# Side chains at the interface of a minibinder and a DUF1428 protein

The target is a DUF1428 domain-containing protein from Bacillales.

Target sequence: MYLEIYLYPVLEENKEQFLKINREAERIYKEYGAIESKTFTAASIQPEYGCSGMVSAVELHESEILMLEINRYHNKDHHSQVLEKVDNDEQIEKLYNQMTKVIDVSRTVRGEFK

Starting binder sequence: MTLLIFAKSGLLPLFRRTLRAVIALREAGDREGARRVIERAYRRVYRQAEREGDYRAADAFWNYFMDRL

Every structure and outcome here reflects a computational prediction of the interface, not a laboratory measurement.

## Helix 2 and the target's acidic patch

The first mutant is R20A/R26H, in the binder's helix 2. R20 hydrogen-bonds to target N88 and forms a salt bridge with target E90, while R26 pairs with target E84. This mutant may well bind far less tightly than the incumbent, the best design so far, which here is the starting binder. The model cannot place it on the target with confidence. Alanine is uncharged and histidine mostly so, which suggests that lost charge pairing is responsible, though the two mutations cannot be separated.

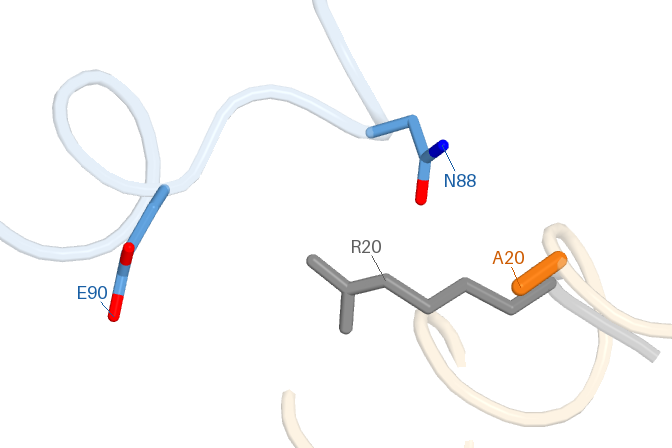
R20A beside target N88 and E90, with the old side chain in gray, the new one in orange and the target's residues in blue. Dashes in these pictures mark polar contacts in a single prediction; some don't hold up in repeat predictions, and the text doesn't count them.

Next comes L12M/R20F. Binder L12 rests against target E93 and Y96, and R20 again starts out bound to N88 and E90. According to the model, the pair probably impairs recognition. M12 keeps leucine's partners, but F20 finds no lasting contact, and binder R16 loses its hydrogen bonds to the backbone of target D87 and D89. An aromatic ring plausibly makes a poor substitute for arginine on this polar surface, although L12M may contribute.

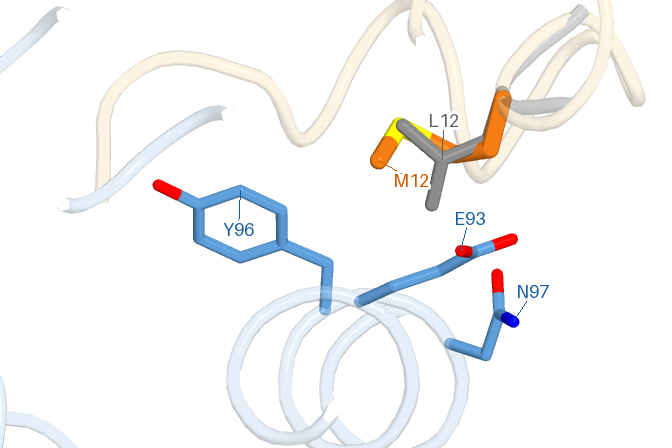
L12M with target E93, Y96 and N97.

In P13K/L19M, the binder's proline only grazes target E93, and its leucine lies against target D87 and N88. The mutant is predicted to bind much worse. K13 gains a salt bridge with E93 and M19 keeps the same neighbors, but binder R68 loses its salt bridge with target E84, and binder Y64 no longer packs against D87. A new charge pair does not guarantee a better interface, perhaps because helix 2 and helix 4 must fit at the same time.

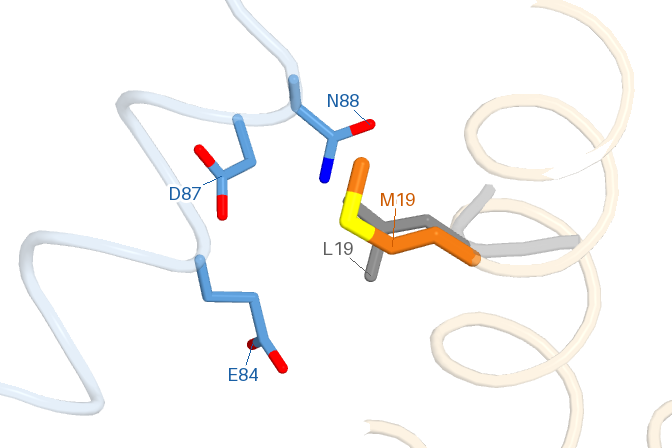
L19M with target E84, D87 and N88.

F15Y adds a hydroxyl to a binder ring that scarcely reaches target D87. Predicted affinity falls sharply. Y15 both hydrogen-bonds to D87 and packs against it, while binder Y64 gives up its own packing there. The two tyrosines may be competing for one aspartate, and burying another polar group may cost more than its hydrogen bond returns.

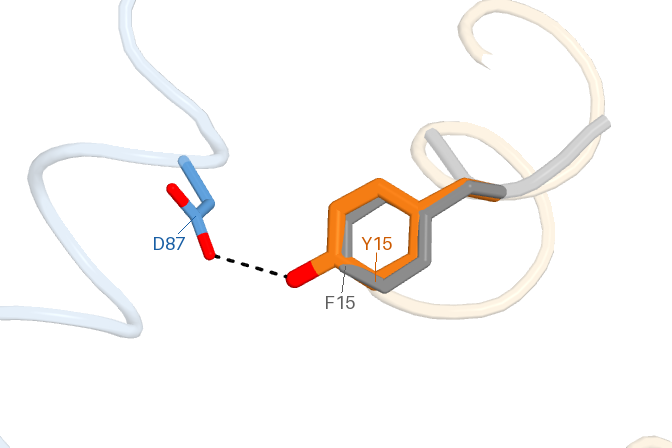
F15Y with target D87.

## The N-terminus and helix 1

T2S/K8R makes two conservative mutations. T2, in the binder's N-terminal loop, brushes target Y6, Y29, L83, D87 and Y96, while K8, in helix 1, brushes target T100 and V105. Once both are made, the modelled interaction is strengthened, and this mutant becomes the incumbent. S2 meets L83 and hydrogen-bonds to D87 and Y96, the backbone of binder S2 and L3 bonds to Y96, and R8 settles against V105. Binder R20 loses its salt bridge with target E90 in this model. Removing threonine's methyl may let the loop sit closer, but either mutation could supply the gain.

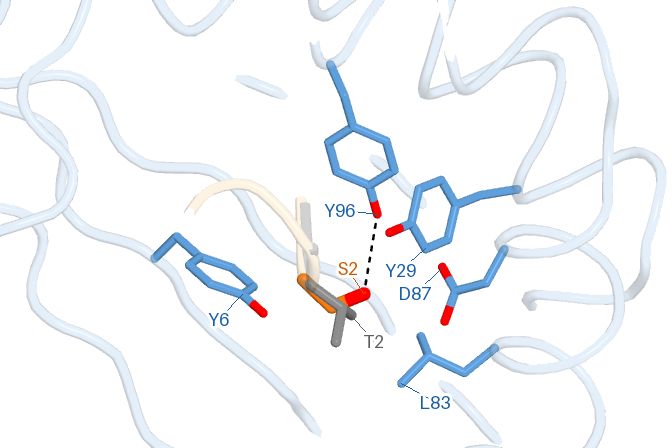
T2S with target Y6, Y29, L83, D87 and Y96.

M1F changes the binder's first residue, whose side chain sits among target A25, L95, Y96 and M99 and whose backbone hydrogen-bonds to target Y8 and E69. The prediction puts this mutant ahead of the incumbent, so F1 is carried forward. The ring keeps methionine's packing partners and adds target I21, and the backbone now bonds to target Y29 and E69. Binder S2 loses its side-chain hydrogen bonds and its contact with target L83. A larger, more rigid side chain probably fills this hydrophobic pocket well enough to outweigh those losses.

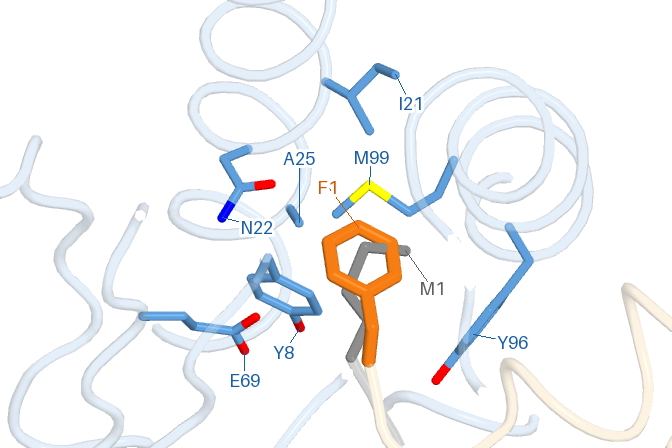
M1F with target Y8, I21, N22, A25, E69, Y96 and M99.

F1A/R56L replaces that pocket-filling ring along with a helix 4 arginine that hardly meets target S106. This mutant may well bind far less tightly than the incumbent. A1 touches target Y6 and Y8 instead of the hydrophobic lining, the backbone of binder S2 and L3 releases target Y96, and L56 makes no persistent contact. An emptied pocket is the likeliest cause, though R56L is not tested separately.

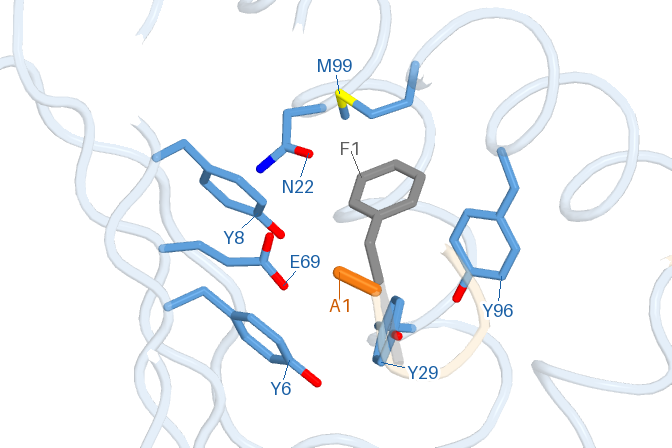
F1A with target Y6, Y8, N22, Y29, E69, Y96 and M99.

L4V shortens a helix 1 side chain nestled among target Y96, M99, I103 and V105. In the model, it severely impairs recognition. V4 touches target M99, T100 and I103 but misses Y96 and V105. The binder's loop also loses backbone hydrogen bonds to target E69 and Y96. Leucine's reach seems necessary to span this patch and seat the loop, and valine's branching near the backbone is also less suited to a helix.

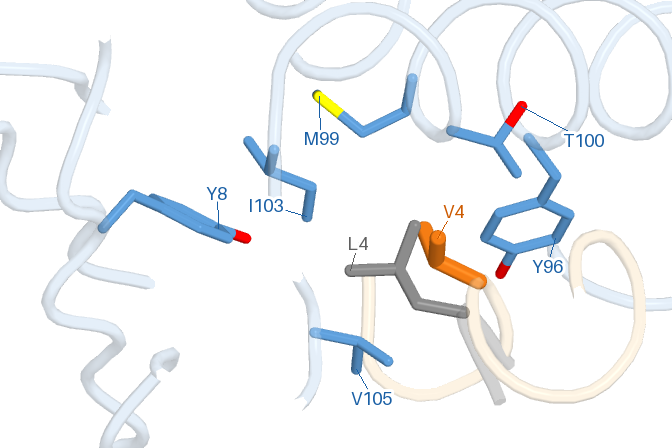
L4V with target Y8, Y96, M99, T100, I103 and V105.

F1Y/R16L alters the ring in the target's hydrophobic pocket and a helix 2 arginine that pairs with target E93 and hydrogen-bonds to the backbone of target D87 and D89. The mutant is expected to bind much worse. Y1 hydrogen-bonds to target N22 but loses target I21 and L95, while L16 merely rests against E93. The hydroxyl may draw the ring out of position, and leucine cannot replace arginine's charge or hydrogen bonds. Either could account for the drop.

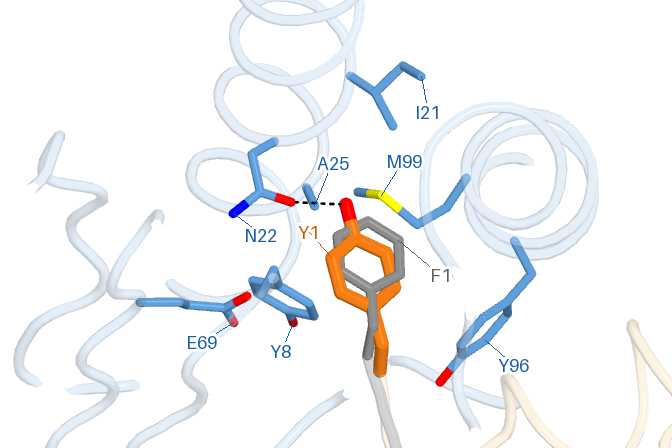
F1Y with target Y8, I21, N22, A25, E69, Y96 and M99.

R8E/F61L reverses the charge of the binder residue lying against target V105 and shrinks a helix 4 residue with no regular target contact. Predicted affinity improves, and this mutant is the new incumbent. E8 still lies against V105, although it brings a negative charge close to target D104. L61 stays off the interface, and binder R68 gains packing against target S80. These contacts do not readily explain the gain, and neither mutation can claim it alone.

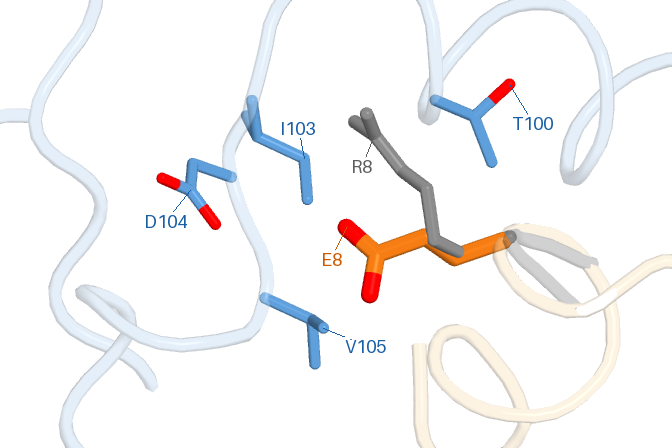
R8E with target T100, I103, D104 and V105.

## Contacts around E84, N88 and Y96 of the target

I23V/R26F changes two helix 2 residues that meet target E84, the isoleucine through packing and the arginine through a salt bridge. With both mutations made, the modelled interaction is badly undermined. V23 only skims E84, and F26 has no stable partner. Binder R20 and R68 also lose their hydrogen bonds to target N88 and the backbone of target S80, respectively. Losing hold of E84 may loosen this whole end of the interface.

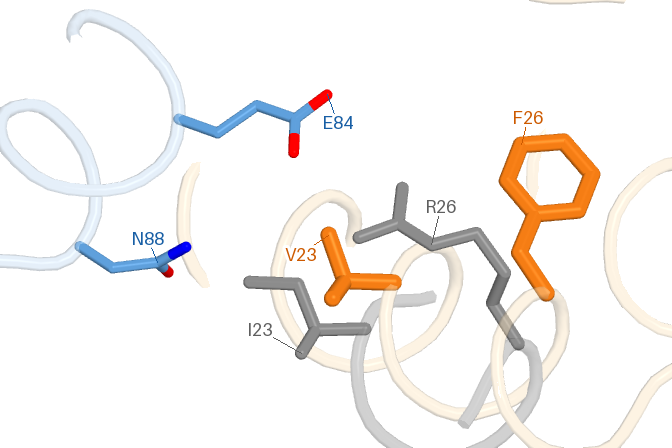
I23V/R26F with target E84 and N88.

F1M/E27D returns the binder's pocket residue to methionine and shortens a helix 2 glutamate that has no consistent target contact. The prediction places this mutant behind the incumbent. M1 touches target I21, N22, Y96 and M99 but lacks the ring's contacts with target A25 and L95, and the backbone of binder S2 and L3 lets go of Y96. D27 remains out of contact. Together with the earlier M1F result, this points to position 1 as the probable cause.

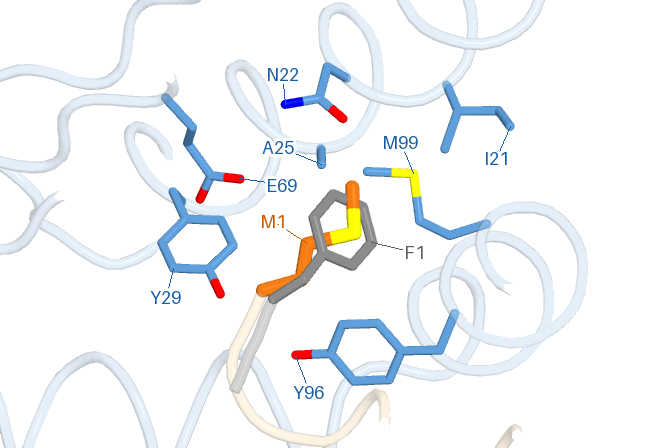
F1M with target I21, N22, A25, Y29, E69, Y96 and M99.

In A7E/R20P, the binder's alanine lies against target Y96, and R20, in this incumbent, engages both N88 and E90 of the target. This mutant may well bind far more weakly. E7 adds contacts with target N97 and T100, including a hydrogen bond to N97, but P20 only brushes N88, and binder L12 comes away from Y96. Proline removes the charge and may distort helix 2, so any benefit or cost of E7 is hidden.

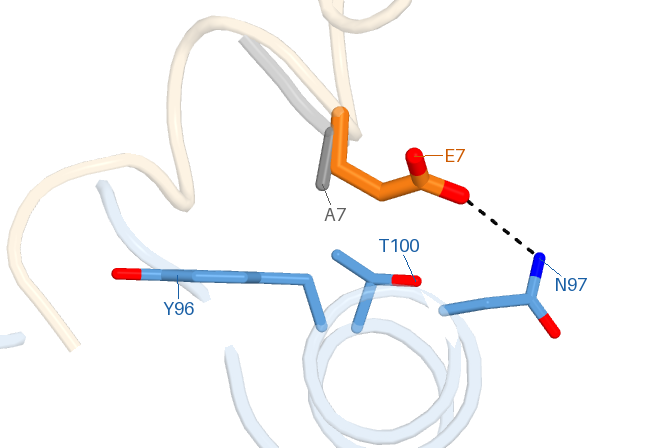
A7E with target Y96, N97 and T100.

R26V alone replaces the helix 2 arginine that pairs with target E84. The model indicates strongly impaired recognition. V26 makes no lasting contact, binder R20 loses its hydrogen bond to target N88, and binder R68 parts from target S80. The salt bridge probably steadies neighboring contacts too, which fits the poor predictions for the mutants containing R26H and R26F.

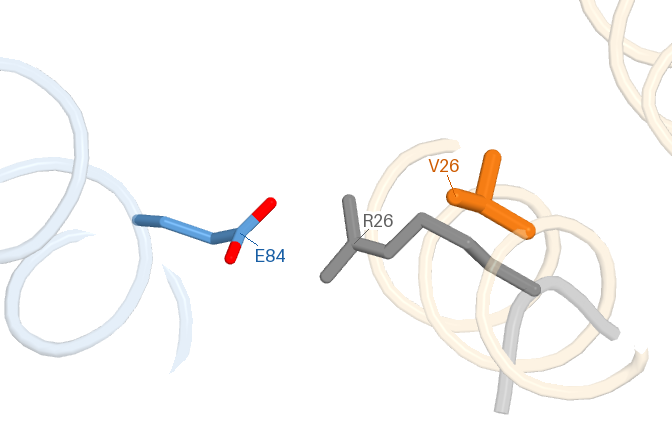
R26V with target E84.

R20Y alone replaces the binder arginine that reaches target N88 and E90. The mutant is predicted to bind worse. Y20 makes only a glancing contact with N88, and a new hydrogen bond from binder S2 to target Y96 does not make up for it. As with alanine, phenylalanine and proline here, the likely problem is the absence of a long, positively charged hydrogen-bond donor.

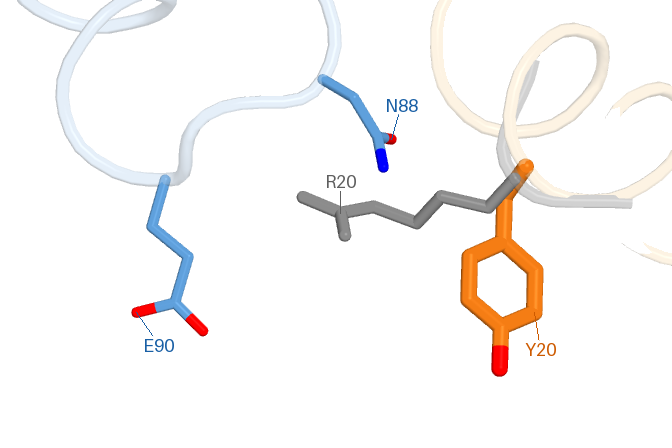
R20Y with target N88 and E90.

F1M/I23Y replaces the binder's ring in the hydrophobic pocket and its isoleucine against target E84. Predicted affinity is greatly weakened. M1 packs only against target Y96 and M99, and the backbone of binder S2 and L3 again releases Y96. Y23 still touches E84. The drop exceeds that of F1M/E27D, which hints that tyrosine's bulk adds a penalty, although its contacts do not show why.

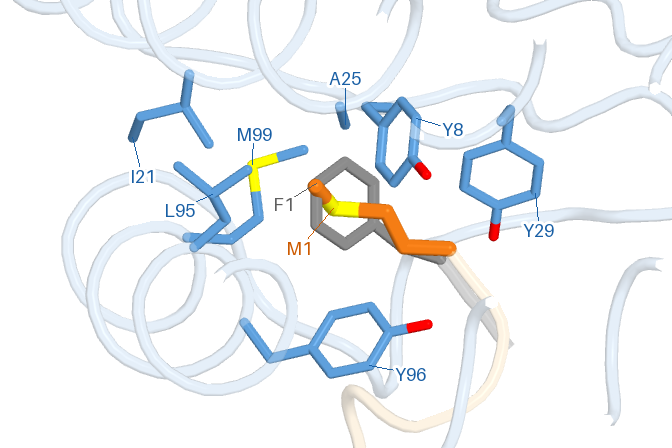
F1M with target Y8, I21, A25, Y29, L95, Y96 and M99.

## What the target asks of a binder

The best design overall is the incumbent set by R8E/F61L, which differs from the start by M1F/T2S/K8E/F61L. It is predicted to bind far better than the starting binder, and its interface is modelled with confidence.

Final binder sequence: FSLLIFAESGLLPLFRRTLRAVIALREAGDREGARRVIERAYRRVYRQAEREGDYRAADALWNYFMDRL

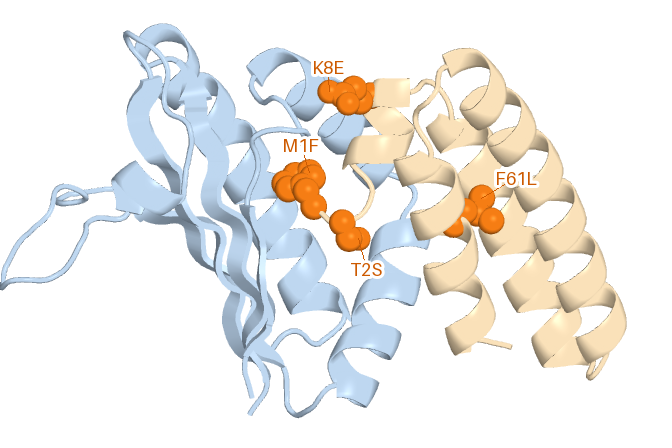
The whole final complex, with the target in pale blue, the binder in pale orange and the side chains that differ from the start as orange spheres.

The predictions favor a hydrophobic anchor at the binder's N-terminus. Phenylalanine at position 1 fills the pocket formed by target I21, A25, L95, Y96 and M99, and leucine at position 4 spans target Y96, M99, I103 and V105. Between them, the backbone of binder S2 and L3 hydrogen-bonds to Y96, an arrangement that arrives with T2S/K8R.

Along the target's acidic patch, the predictions favor binder arginines: R16 for E93 and the nearby backbone, R20 for N88 and E90, and R26 and R68 for E84. The evidence is most direct for R20 and R26, each mutated alone, while R68 is never mutated. Binder L19 and I23 provide the packing alongside them. Position 8 appears not to need a positive charge.

The predictions disfavor shrinking the hydrophobic anchors, replacing the helix 2 arginines with uncharged residues, and adding a hydroxyl at binder position 15. Several poorly ranked mutants gain a hydrogen bond or salt bridge, so each new contact has to be weighed against those lost elsewhere.